The target is antibiotic biosynthesis monooxygenase from Pseudomonadota.

Target sequence: MYAVIFRAKLRHLDDEYGEMAAKLRALAFESYHCLDFTALTEGDNEIAISYWSSLEDIKRWRDDPLHAEAQKIGAQRWYEHYQVEVVEVARRYQSS

Starting minibinder, 65 residues: GEEEEVVIERPDGDLVIFHFERRDGDPRWTVYHKVRDKDTGKEELQDQMRLSERNARLLARRLRQ

In silico complex, binder last:
């Protein structure tokens, strides 16, 4: 199982941001087999973690035209900078 | 203070590290995002952020899933 960790430093959010974020979340689940999604915002920080069964689905999602457009708009308007990490989730079952 | 660390492996074998620190009496956590090179062991700081305890706990819980 894989996770995609999106982290951004926010510049300016407008009404279109919320609408695009909702569209992208629905699209990832409905068309690209996203398994789970968590997002948090605090101050100028946005962090989103999504879970996927395969790297192939992550690549398809990354290449989606709406997703690519949203990243372009984000770089121009919403984010000061952002970073995407793809990680392999090794099973974790020890509590701490 | 308190410290916690979550270590996750990238597909290329490098380690993604989230290091959480909180000083006694501070309601906020400082979270460092680092990458450790698998071959050299050198760490490079990517960013840091200040999070509430609630959001730091949520982040750590999701990263450990």
């Amino acid at each position: 199982m894989y996770a995609v960790i999106f982290r951004a430093k926010l510049r300016h959010l407008d009404d279109e941001y919320g609408e695009m974020a909702a569209k992208l979340r629905a699209l990832a689940f409905e068309s690209y087999h996203c398994l789970d999604f968590t997002a948090l915002t605090e101050g100028d920080n946005e962090i989103a973690i999504s879970y996927w069964s395969s790297l192939e689905d992550i690549k398809r999602w990354r290449d989606d035209p709406l997703h690519a457009e949203a990243q372009k708009i984000g770089a121009q308007r919403w984010y000061e900078h952002y970073q995407v990490e793809v990680v392999e989730v090794a099973r974790r079952y020890q509590s701490s | 203070g308190e410290e916690e660390e979550v270590v996750i492996e990238r597909p290329d074998g490098d380690l993604v590290i989230f290091h959480f620190e909180r000083r006694d009496g501070d309601p906020r956590w400082t979270v460092y995002h680092k990458v450790r090179d698998k071959d050299t062991g050198k760490e490079e700081l990517q960013d840091q952020m200040r999070l509430s305890e609630r959001n730091a706990r949520l982040l750590a819980r999701r990263l450990r899933q």

All structures and effects here were predicted rather than measured, and real binding may differ.

## Step 1: E9→R/P27→E

The binder's first-strand E9 hydrogen-bonded backbone to backbone with the target's E88, while loop residue P27 had no lasting contact. The pair ranked far higher and became the baseline. R9 kept the backbone bond and added a salt bridge to E88, and the binder's P11 reached the target's L55. E27 stayed uninvolved. Putting a positive charge beside E88 probably helped, though neither replacement was tested alone.

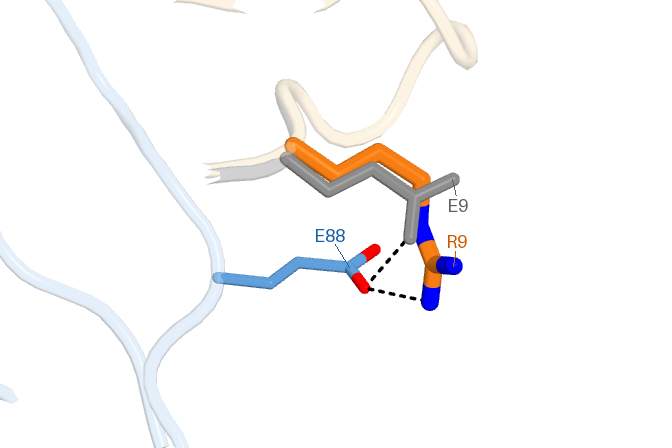
E9→R beside target E88, with the old side chain gray, the new one orange and target residues blue. Here and below, any dashes link polar atoms that lie close in one sampled model; some don't hold up in repeat predictions, and the text doesn't count them.

## Step 2: D47→Q/R50→Y

On the binder's fourth strand, D47 formed a salt bridge with the target's R7, and R50 grazed target E42 and N45. This step was computed to be strongly unfavorable, leaving no reliable binding position. Neutral glutamine cannot form that salt bridge, a plausible cause, although Y50 may have contributed.

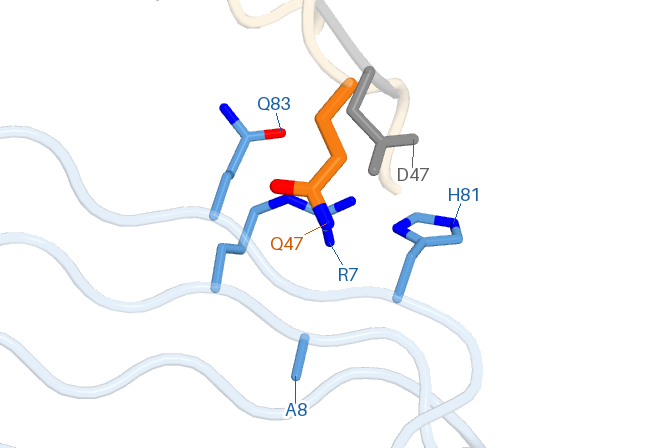
D47→Q overlaid on the baseline pose, near target R7, A8, H81 and Q83.

## Step 3: H33→N/L51→N

The binder's third-strand H33 hydrogen-bonded to target Q83 and E85, while fourth-strand L51 rested against target E42 and I47. With both replaced, the design ranked far lower and its placement became uncertain. Asparagine may have been too short at 33 or too polar to cover the target's I47.

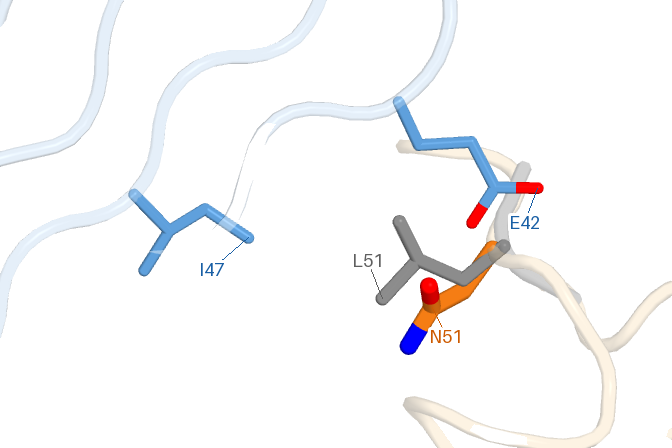
L51→N overlaid on the baseline pose, beside target E42 and I47.

## Step 4: R62→G/Q65→A

R62, in the binder's helix, formed a salt bridge with target D36 and hydrogen bonds with target T38 and Y51. The terminal Q65 bonded to the backbone of target R91. These replacements were expected to hurt badly, and no convincing complex emerged. Both removed polar side chains, and glycine may also have loosened the helix.

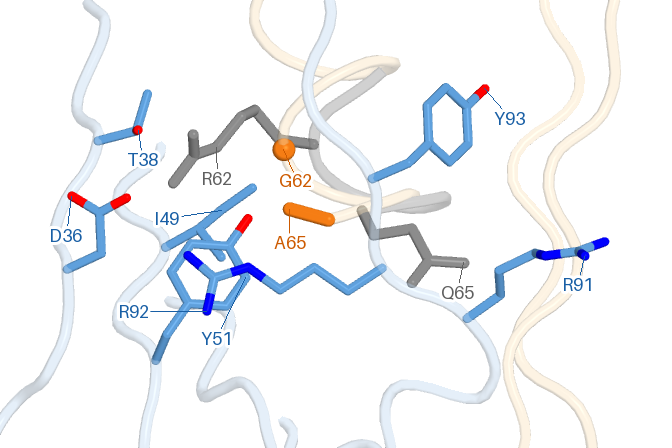
Q65→A and R62→G near target D36, T38, Y51 and R91.

## Step 5: R9→K/H33→Y

The binder's R9 paired with target E88 through both backbone and charge, and H33 bonded to target Q83 and E85. The variant ranked lower. K9 kept only the backbone bond, while Y33 bonded to target E85 and lay against target R7 but lost Q83. Elsewhere, the binder's N55 gained a bond to the backbone of target T41, while M49 and L58 slipped off target R7 and L40. The lost salt bridge or the looser packing could have been responsible.

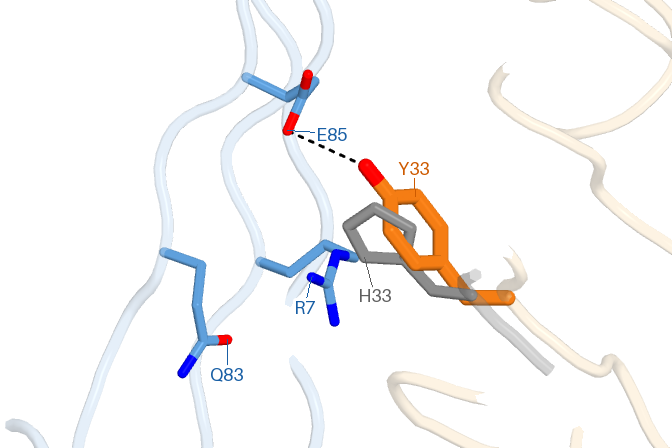
H33→Y among target R7, Q83 and E85.

## Step 6: Q48→R

Q48, on the binder's fourth strand, only brushed the target's R7. Arginine here was computed to be favorable and joined the baseline. R48 itself hardly reached the target's K9, so its own contacts did not explain the gain. Other binder residues shifted, suggesting an indirect effect: H33 traded its bond to target Q83 for one to R7, Q46 picked up Q83, and P11 moved from target L55 to E88.

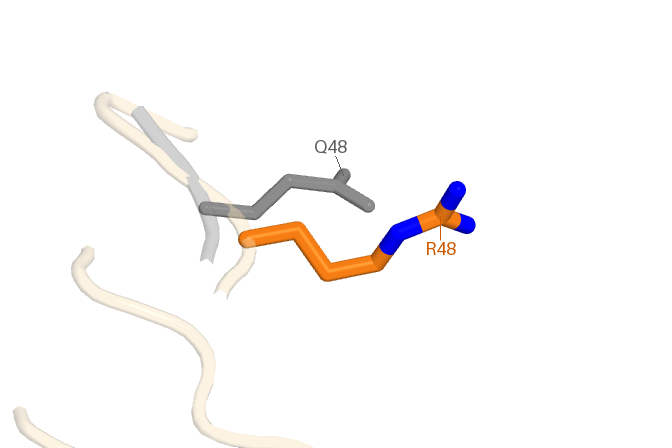
Q48→R, with no target residue close enough to be drawn.

## Step 7: N55→W/L63→I

In the binder's helix, N55 touched target L40 and hydrogen-bonded to target E42, while L63 lay against target I49. The ranking dropped steeply, with no dependable pose. Tryptophan may have crowded a site suited to a small polar group, and isoleucine, branched near the backbone, suits helices less well than leucine.

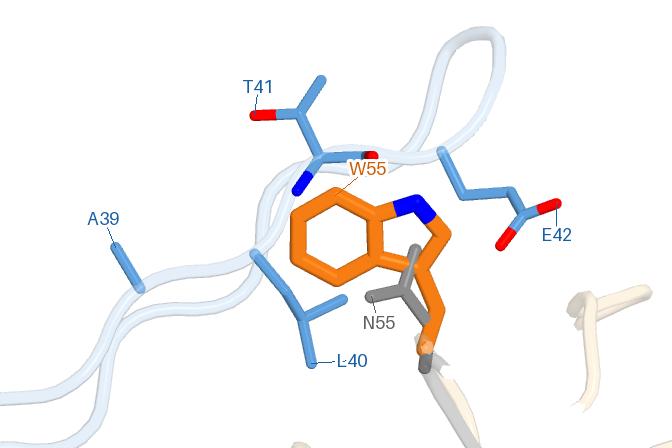
N55→W overlaid on the baseline pose, near target L40, T41 and E42.

## Step 8: L51→F/L59→D

The binder's L51 leaned on target E42, and L59 in the helix covered target I47. Together the replacements were computed to be highly unfavorable, and the binder had no clear placement. Burying aspartate's charge against isoleucine was the likelier problem, but this step could not separate the two.

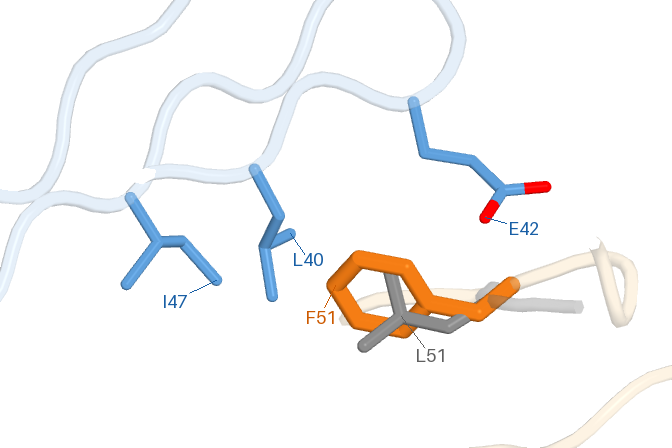
L51→F overlaid on the baseline pose, beside target L40, E42 and I47.

## Step 9: R10→I

R10, on the binder's first strand, made only glancing contact with target residues E85 through E88. Even so, isoleucine ranked far lower and gave no trustworthy pose. Such light contacts did not account for the drop, though attraction to the nearby glutamates may have mattered, as R10 had formed a salt bridge with E85 in the starting design.

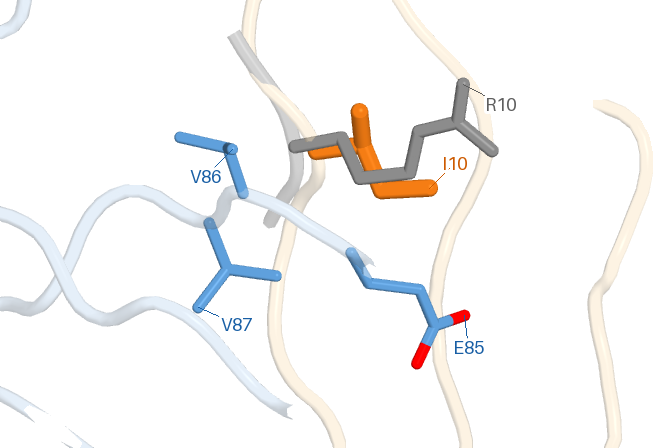
R10→I beside target E85, V86 and V87.

## Step 10: D47→Q

By now the binder's D47 formed salt bridges with both R7 and K9 of the target. Glutamine alone was expected to hurt severely, leaving the complex poorly defined. Hydrogen bonding apparently could not substitute for negative charge here, and this replacement may have been enough to explain step 2.

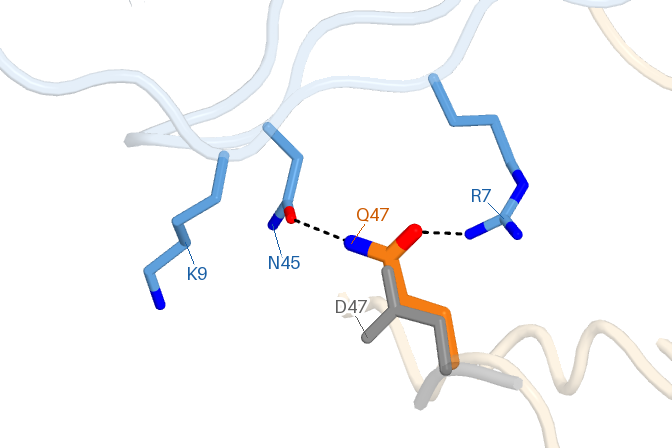
D47→Q near target R7, K9 and N45.

## Step 11: D47→F/N55→L

The binder's D47 engaged target R7 and K9, and its N55 bonded to target E42. This combination ranked far below the baseline, without a credible pose. Both new side chains were hydrophobic, probably leaving those target charges short of partners.

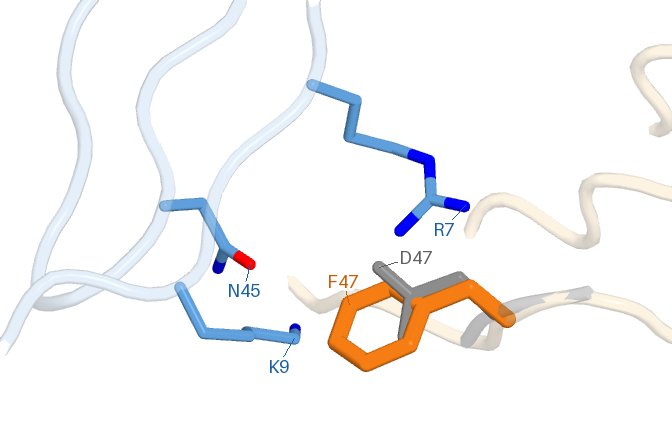
D47→F overlaid on the baseline pose, near target R7, K9 and N45.

## Step 12: R10→W/R62→L

The binder's R10 skimmed the target strand around E85, while R62 held target D36, T38 and Y51. The computed effect was very unfavorable, and no arrangement could be trusted. Each replacement removed a positive charge near an acidic target residue, so either might have caused the loss.

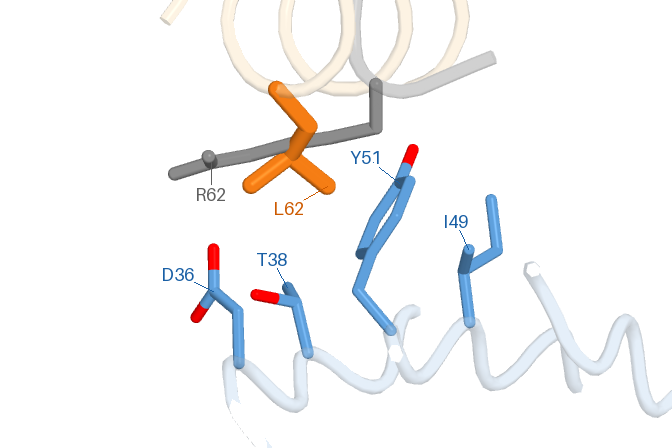
R62→L near target D36, T38, I49 and Y51.

## Step 13: V16→H/D47→G

V16, on the binder's second strand, touched target V87, and D47 paired with target R7 and K9. The design ranked much lower and found no settled position. Glycine erased the charge at 47, consistent with the earlier losses there, so histidine's effect remained unknown.

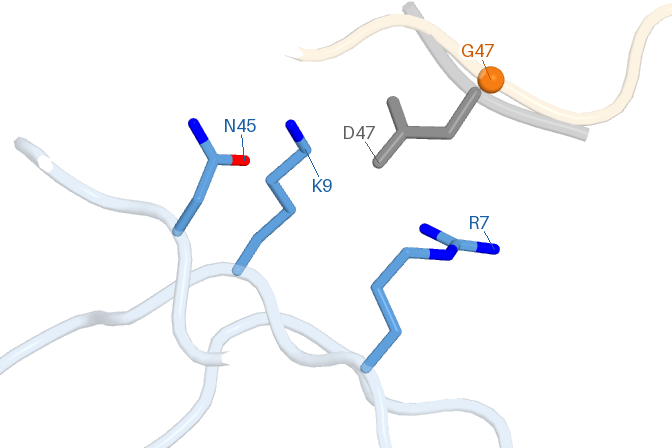
D47→G overlaid on the baseline pose, near target R7, K9 and N45.

## Step 14: L58→F/Q65→K

L58 in the binder's helix sat against target T38 and L40, while Q65 now only grazed target Y51, V89, A90 and R92. The pair was expected to hurt greatly, and the pose became unreliable. The ring may have been too bulky, or lysine may have been repelled by nearby target arginines.

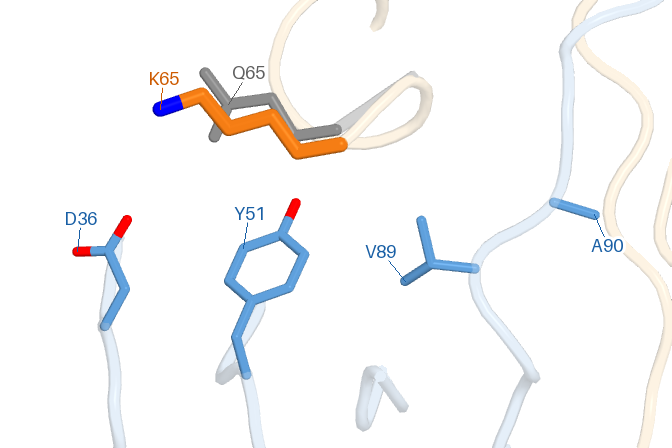
Q65→K near target D36, Y51, V89 and A90.

## Step 15: Q46→A/R62→Q

The binder's fourth-strand Q46 hydrogen-bonded to target Q83, and R62 tied the helix to target D36, T38 and Y51. A far lower ranking followed, with no well-defined complex. Like glycine and leucine, glutamine could not form a salt bridge with D36. That suggested the charge mattered, although R62 was never replaced alone.

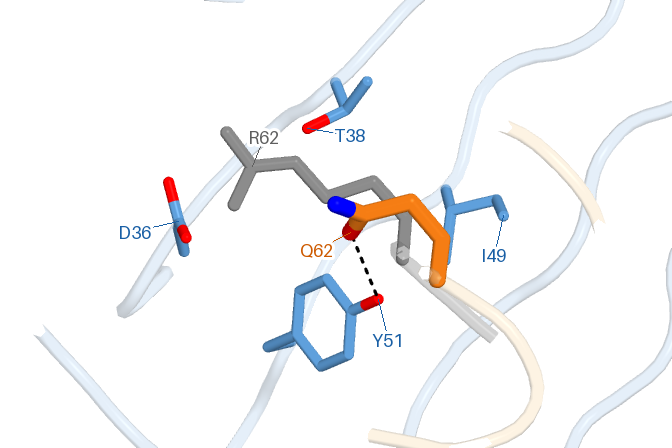
R62→Q near target D36, T38, I49 and Y51.

## Step 16: P11→V/L51→F

P11, in the loop after the binder's first strand, touched target V86 and E88, and L51 rested on target E42. This step was computed to be strongly favorable and became the baseline. V11 contacted target Y2, V86 and V87 and made a backbone hydrogen bond with V86. F51 spread across target E42, N45 and I47.

Unlike proline, valine has a backbone NH to donate, which probably extended the strand pairing, while the ring covered more surface than leucine. Either or both could have driven the gain. That F51 was accommodated here also pointed to L59→D as the trouble in step 8.

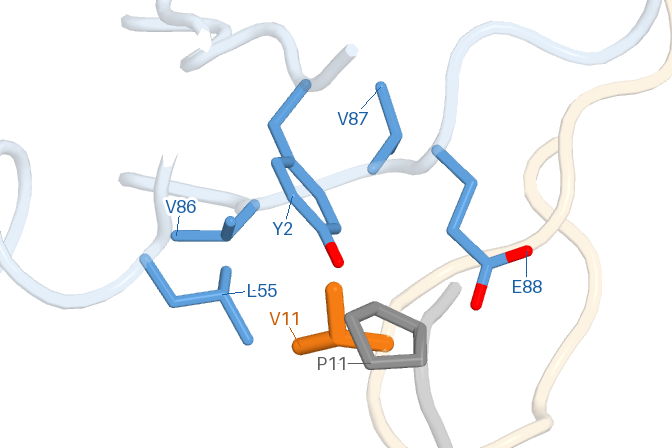
P11→V among target Y2, L55, V86, V87 and E88.

## What the predictions favor

The best design came from step 16 and carried E9→R/P11→V/P27→E/Q48→R/L51→F. It ranked far above the start, with a confidently predicted interface.

Final sequence: GEEEEVVIRRVDGDLVIFHFERRDGDERWTVYHKVRDKDTGKEELQDRMRFSERNARLLARRLRQ

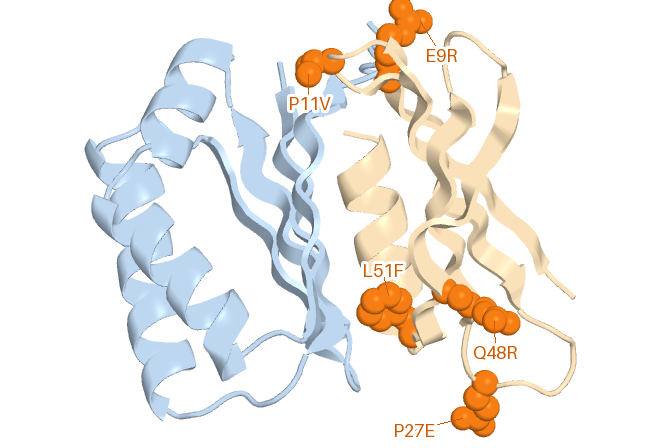
The final complex, with the target pale blue, the binder pale orange and side chains that differ from the start as orange spheres.

The predictions favor a binder that pairs its backbone with the target's V86 and E88, using arginine at binder position 9 and valine at 11. R9 ended up resting against E88 without its salt bridge, so that bridge may be dispensable.

They also favor matched charges: binder D47 against target R7 and K9, R10 near target E85, and R62 against target D36. The first two have the clearest support, from single replacements. Arginine at 48 was preferred too, for unclear reasons.

Hydrophobic binder residues F51, L58, L59 and L63 covered the target's L40, I47 and I49, with polar N55 bonding to target E42 alongside. The changes to avoid are neutralizing positions 10, 47 or 62 and, on evidence from paired replacements only, putting a charge at 59, a small polar residue at 51 or bulky rings at 55 or 58.